The target is a PqqD family protein from Clostridium perfringens: MVVSKNIYYRFESEINNGTLYIFDIIKQKIIKSNYFSYLIISNIDKNKSYSEIIAIISEVFKDYSKNEIEGLLNQGIEYLKKYEVLE

The starting binder is a 123-residue nanobody: EVQLVESGGGLVKPGGSLRLSCAASGFSLRLYLMAWFRQAPGKEREFVSAIDLLGITQYADSVKGRFTISRDNAKNSLYLQMNSLRAEDTAVYYCARADNIIVSVGVEDVDYWGQGTLVTVSS

Computed backbone of the complex, before any changes:
């Protein structure tokens, strides 16, 4: 699973409390997203394993159980694949 | 069954305040991006505010500094504190759950709507 070659992304920490901009160069479309999506996309782009990404997200989502974190990551990956951000 | 029930609307004078509540059932709202939308008479439903899984908030430019979104995970409830109300804030306000956790900005991203609560700002 990899970030699509058709995708450029940039996280802007000071815009609307943190905004991820995802640009699809084929569709010529910009999608606005959030920090959670940035955690997923950026760490996949760094070749982190699923278990490594779970650990990273768990440090951010300290009030959530491991089962909840896994569910959120799986849901996030599913939506990012639907939007062709991930392959 | 997923349900969203808004309350707290009413008649208020310009400059006044109201607090809207949304009671969620059938799901844990802390696992979703939750939002408020509004629809003024004769206009399209528009984004007001959202709060994501991390508690990070977003606001429409027209309400920034006046409205505050919050949630209480223990009560499974979403809130909108509305201060310095203006006539143009008159609308039906809707609680919304987004069907994805990564995008928060449009009506097309909402899978469940509440019934709405009317806010009227008038002298």

The site is largely helical, with contributions from neighboring loops. The nanobody's CDR1 lies against target Y64, E68 and L72, CDR2 reaches target N17, F36 and F61, and CDR3 extends across target F36, G76, Y79 and L80. Numbering runs sequentially along each chain, with no antibody scheme applied. All structures and binding outcomes here are computational estimates, and none has been measured. Each variant is compared with the parent sequence, meaning the best design up to that point.

The first variant, D99→N in CDR3, ranks better. The aspartate only grazes target Q75 and Y79, whereas the asparagine hydrogen-bonds to the Q75 backbone and rests against Y79. The side chains are similar in size, but the amide is neutral and can donate a hydrogen bond, which probably suits this helix better. N99 is carried forward.

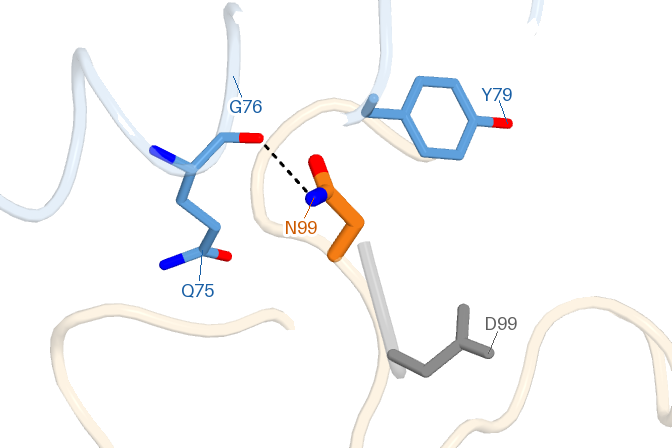
D99→N, with the old side chain in gray, the new one in orange and target Q75, G76 and Y79 in blue. The close-ups each come from a single predicted structure, whose polar contacts are dashed; the description keeps to bonds found in a majority of the models.

Next door, N100→P is predicted to be harmless. Proline keeps the backbone hydrogen bond to target N34 and still touches L72 and Q75, although it gives up hydrogen bonds to both and the contact with F36. Those interactions seem dispensable with proline here, but without a gain the parent sequence stays as it is.

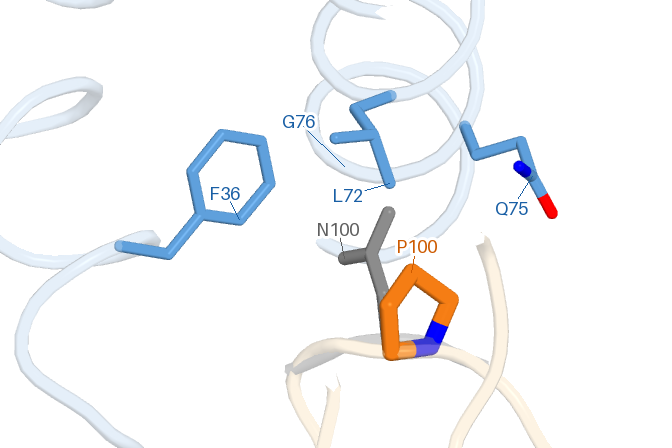
N100→P beside target F36, L72, Q75 and G76.

In CDR1, R30→H leaves computed binding about level. Arginine forms salt bridges with target D63 and E68 and lies along Y64. Histidine stays on Y64 and hydrogen-bonds to E68, apparently an adequate exchange. R30 is retained.

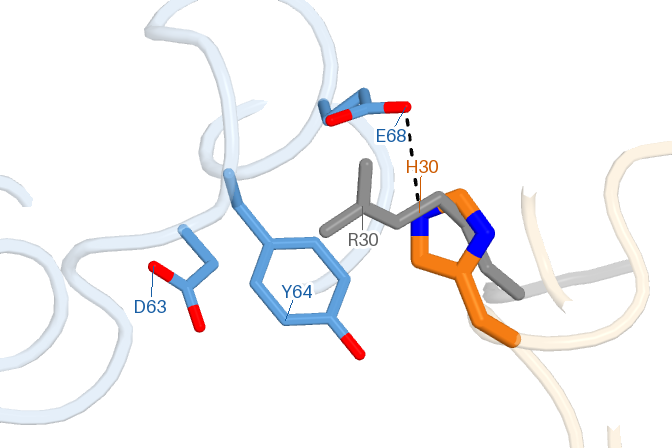
R30→H with target D63, Y64 and E68.

With L31→I and S104→D together, computed binding goes up. Isoleucine preserves leucine's contacts with target Y64, E68, L72 and Q75 and adds G71, where the missing side chain lets a branched residue approach the helix. Serine 104 has no stable partner, while aspartate forms a salt bridge with target K32. Either substitution could be responsible, and both enter the parent sequence.

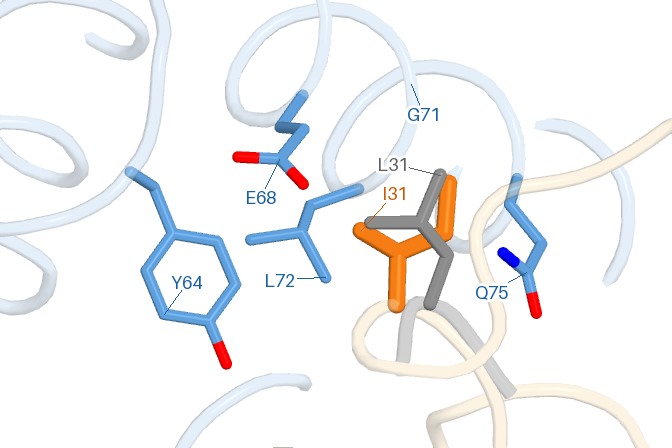
L31→I among target Y64, E68, G71, L72 and Q75.

Combining I56→Y with N99→F makes little predicted difference. Tyrosine touches target N17 just as isoleucine does. Phenylalanine loses the hydrogen bond to the target's Q75 backbone but spreads over Q75, E78 and Y79, so added surface may offset the lost bond. Neither is kept.

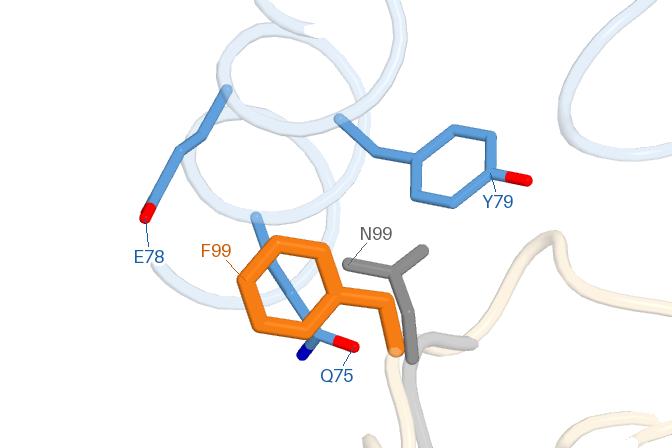
N99→F against target Q75, E78 and Y79.

The variant carrying Y32→K and I101→P ranks worse. Lysine hardly reaches target Q75, on which the tyrosine rests. Proline leaves target S37 and L80, picks up Q75, and shifts the backbone hydrogen bond from S33 to N34. Both positions surrender contacts, so the cost cannot be assigned from this pair.

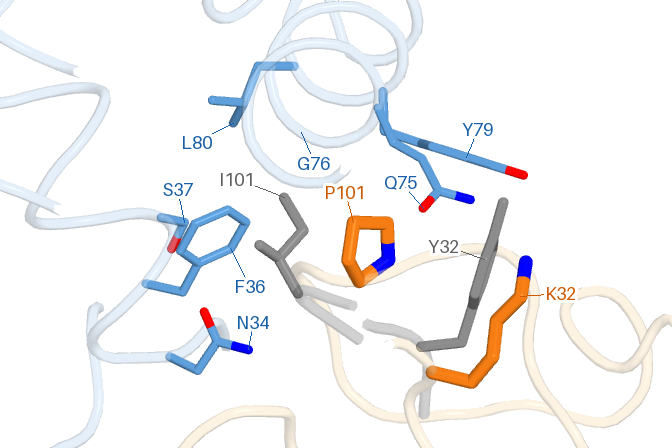
I101→P and Y32→K with target N34, F36, S37, Q75, Y79 and L80.

On its own, I101→P gives a large predicted loss. The backbone hydrogen bond to target S33 and the Y79 contact survive, but F36, S37 and L80 are released, and binder N99 and N100 also lose contacts with the target helix. Proline's ring restricts the backbone and may distort this stretch of CDR3.

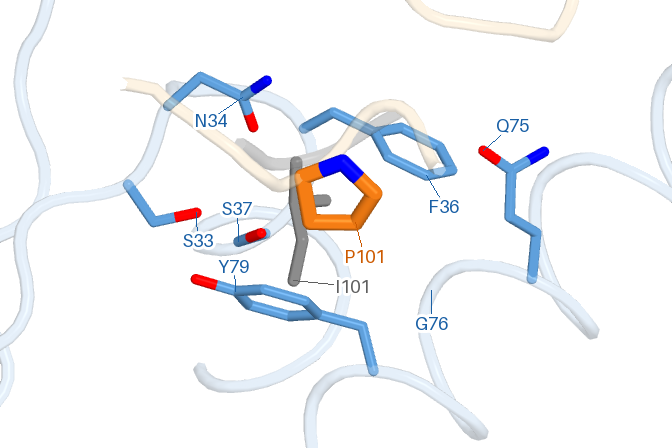
I101→P near target S33, F36, S37 and Y79.

Together, N100→L and D104→Q are expected to hurt. Leucine still touches target F36 and Q75 but lacks asparagine's hydrogen bonds to L72 and Q75. Glutamine stays beside target K32 without the charge for a salt bridge. Either polar loss could matter, though proline at 100 sheds similar hydrogen bonds at no evident cost.

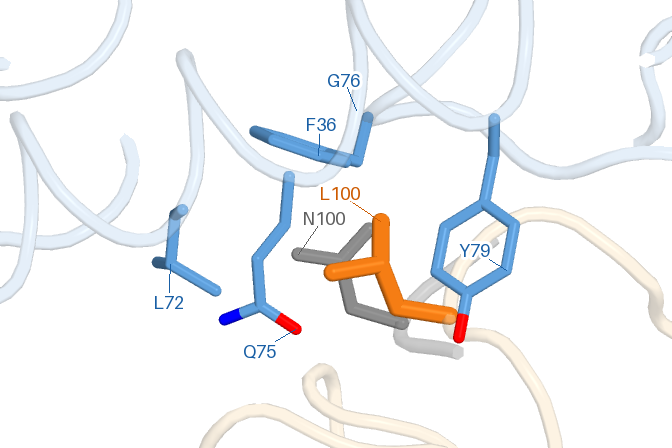
N100→L beside target F36, L72, Q75 and Y79.

Computed binding goes down sharply with R30→E. Glutamate still leans on target Y64, but the hydrogen bonds to D63 and Y64 and the salt bridge with E68 disappear. The likely problem is repulsion, since a negative charge now faces the target's acidic D63 and E68.

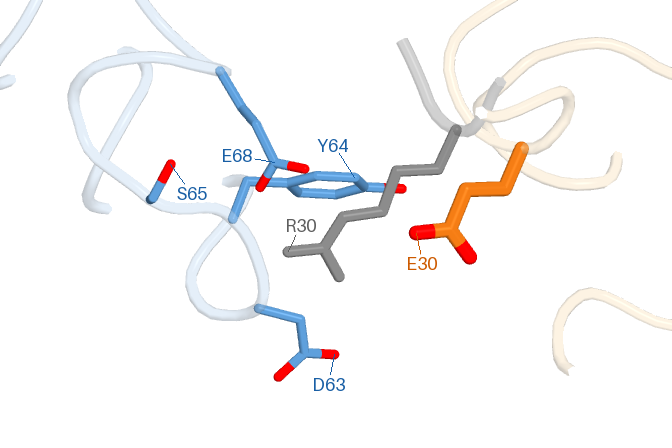
R30→E with target D63, Y64, S65 and E68.

The CDR1 pair S28→H and Y32→E is predicted to be harmful. Serine hydrogen-bonds to target E68, which histidine only brushes. Glutamate replaces the aromatic contact on target Q75 with a hydrogen bond. That bond apparently fails to cover the losses, although the two substitutions cannot be separated here.

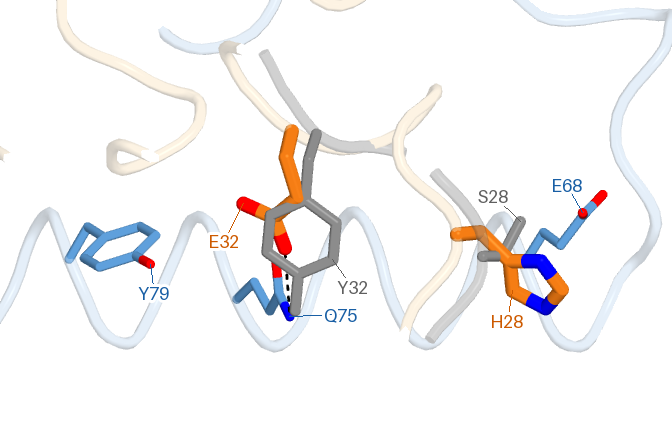
Y32→E and S28→H with target E68, Q75 and Y79.

I101→H ranks alongside the parent sequence and is not adopted. Histidine retains target S33, F36, S37 and Y79, exchanges L80 for Q75 and G76, and hydrogen-bonds to S37 and the G76 backbone. The cost of removing water from a polar ring may cancel what those bonds provide.

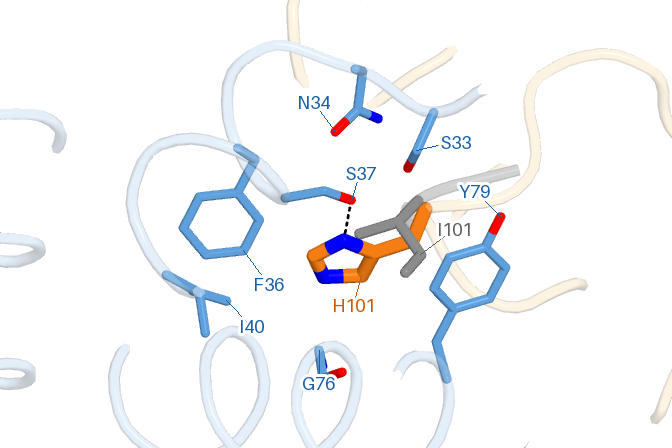
I101→H among target S33, F36, S37, G76 and Y79.

Y32→D with A98→K ranks far worse. Aspartate scarcely meets target Q75, and lysine loses even alanine's marginal contact there, finding no lasting partner. Binder I102 also moves from target Y79 to Y83. Losing the aromatic ring and putting a long, charged side chain at the base of CDR3 could each contribute.

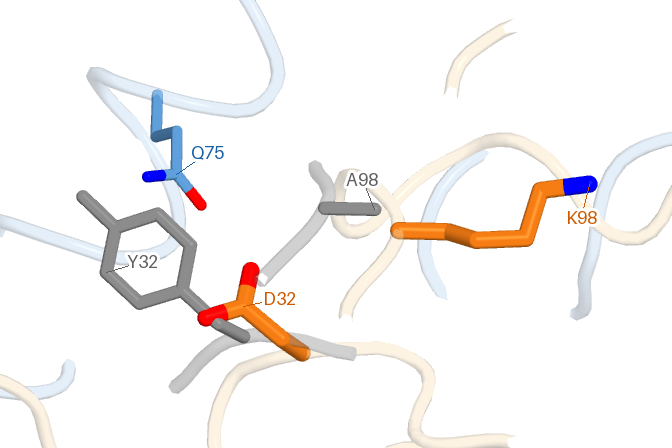
Y32→D and A98→K around target Q75.

The single substitution Y32→S brings a predicted loss. Serine makes no consistent contact with the target, and binder N99 and N100 lose some of their hold on target Q75 as well. This suggests that the tyrosine both covers Q75 and helps seat CDR3 beside it.

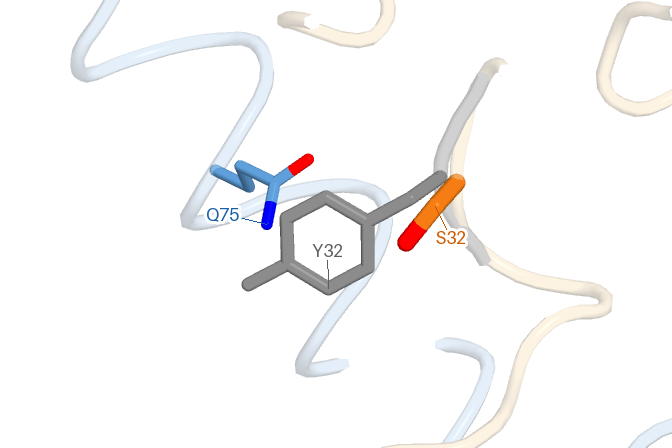
Y32→S next to target Q75.

With I102→Q, computed binding goes down. Isoleucine sits against target Y79, whereas glutamine moves to Y83 and hydrogen-bonds there. A nonpolar contact with the Y79 ring appears to be worth more than the new polar one.

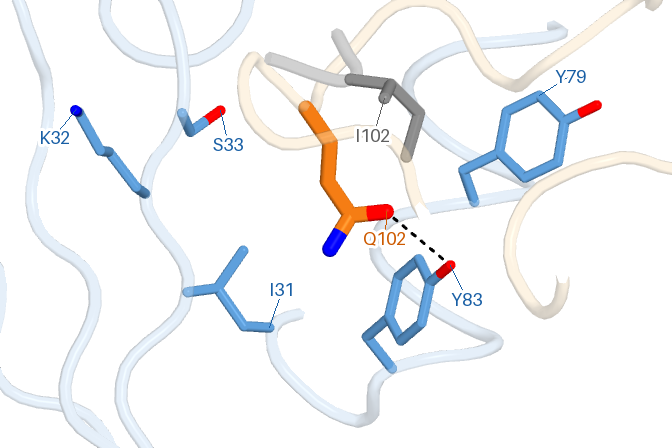
I102→Q with target K32, S33, Y79 and Y83.

I31→F is predicted to be harmless, though it offers no reason to replace the isoleucine. The ring keeps target Y64, E68 and L72 while dropping G71 and the backbone hydrogen bond to Q75. This patch seems to accept hydrophobic side chains of different shapes.

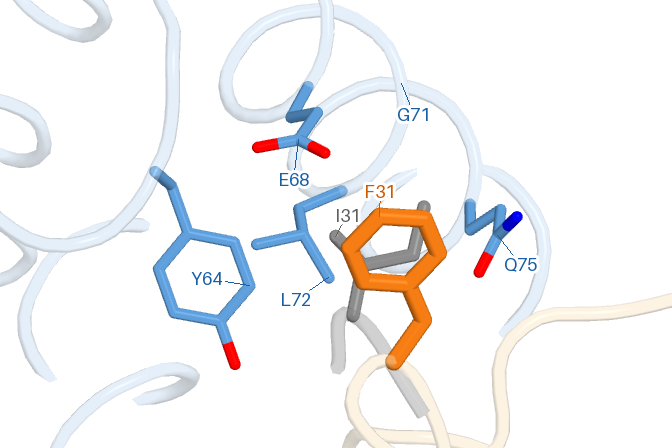
I31→F among target Y64, E68, G71, L72 and Q75.

R30→Y ranks worse. Tyrosine holds on to target Y64, but loses the hydrogen bond to D63 and trades the E68 salt bridge for a hydrogen bond. Histidine makes much the same trade without penalty, so lost charge is not a sufficient explanation. The larger ring may shift the binder, as weakened CDR3 contacts with target Q75 and Y79 suggest.

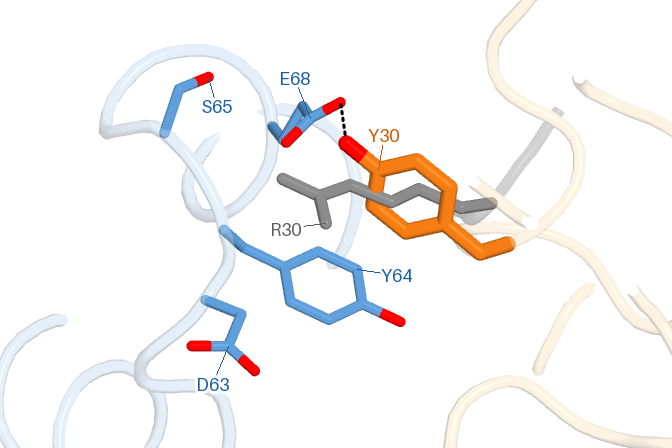
R30→Y beside target D63, Y64, S65 and E68.

I102→F is expected to hurt. Like glutamine, phenylalanine leaves target Y79 for Y83, and binder N100 loses hydrogen bonds to the helix. Since a polar and an aromatic replacement fare alike, isoleucine's fit against Y79 probably matters beyond hydrophobicity alone.

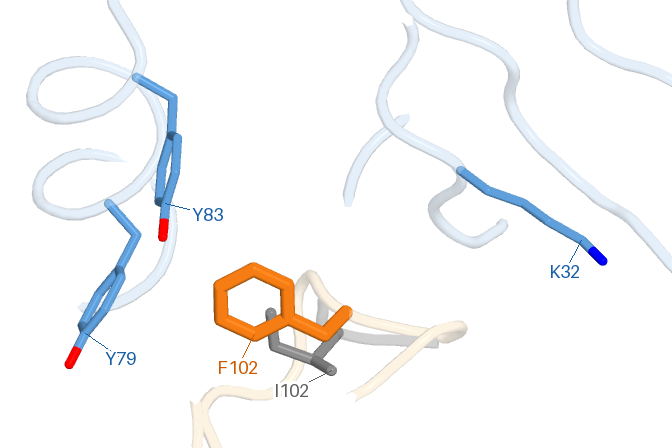
I102→F with target K32, Y79 and Y83.

I101→A produces a large predicted gain and joins the parent sequence. Alanine keeps the backbone hydrogen bond to target S33 and the Y79 contact, while giving up F36, S37 and L80. The contacts do not explain the gain, especially as proline retains the same ones with the opposite result. Possibly a methyl group relieves crowding that isoleucine and histidine cause, without constraining the backbone as proline does.

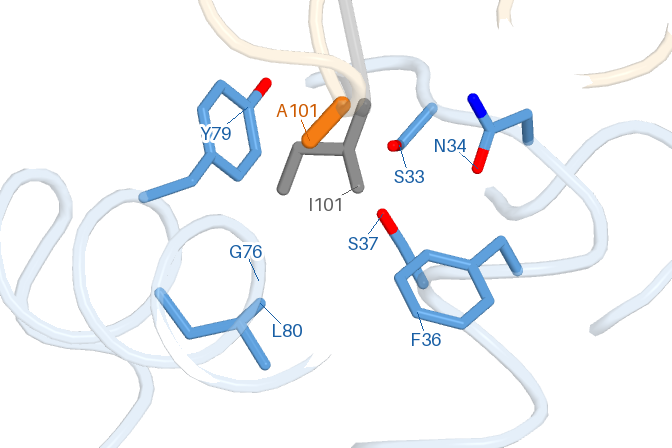
I101→A near target S33, F36, S37, Y79 and L80.

Pairing S28→H with V103→N sends computed binding down steeply. Here histidine maintains serine's contact and hydrogen bond with target E68. Valine lies along target K32, S33 and N34, while asparagine loses N34 and hydrogen-bonds to the S33 backbone. Valine's preference for an extended backbone may suit this strand, but S28→H also appears in an earlier pair with a predicted loss, so neither can be singled out.

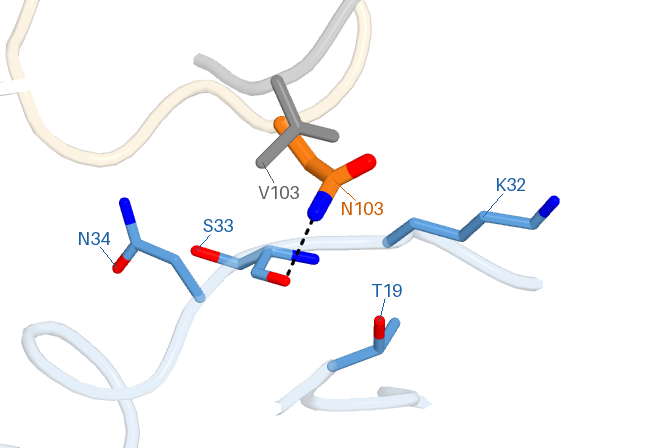
V103→N along target T19, K32, S33 and N34.

The best design overall carries L31→I, D99→N, I101→A and S104→D. It ranks far better than the start, and its interface is modelled with confidence.

Its sequence is: EVQLVESGGGLVKPGGSLRLSCAASGFSLRIYLMAWFRQAPGKEREFVSAIDLLGITQYADSVKGRFTISRDNAKNSLYLQMNSLRAEDTAVYYCARANNAIVDVGVEDVDYWGQGTLVTVSS

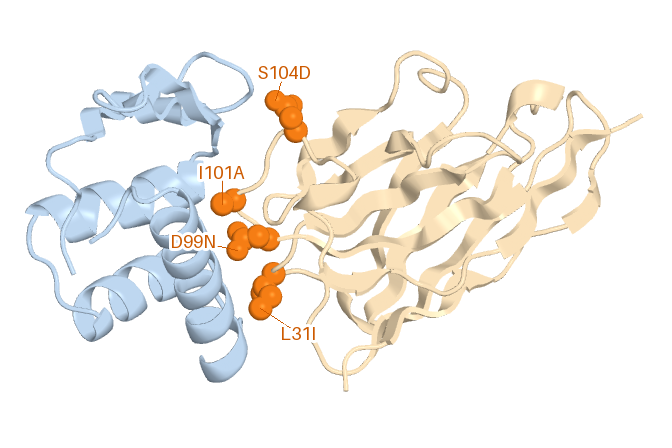
The final complex, with the target in pale blue, the binder in pale orange and the side chains that differ from the start as orange spheres.

The predictions favor a binder that covers the target's helix from E68 to Y79 with CDR1 and CDR3. In CDR1, S28 hydrogen-bonds to target E68, and position 30 suits arginine or histidine, with tyrosine disfavored and glutamate strongly so. Position 31 takes a hydrophobic side chain against target Y64 and L72, and tyrosine is preferred at 32, over target Q75. In CDR2, L53 and L54 meet the target's aromatic F36 and F61 patch, although neither leucine is varied.

In CDR3, the predictions prefer a neutral residue to aspartate at 99, accept asparagine or proline at 100, and favor a small alanine at 101 followed by isoleucine at 102, both touching target Y79. V103 follows the target's strand at K32 and S33. Aspartate at 104 is a more tentative preference, because it is never changed alone and its salt bridge to target K32 is not among the final model's steady contacts. The main things to avoid are a negative charge facing target D63 and E68, loss of the ring at binder position 32, proline at 101, and substitutions at 102 that draw it away from target Y79.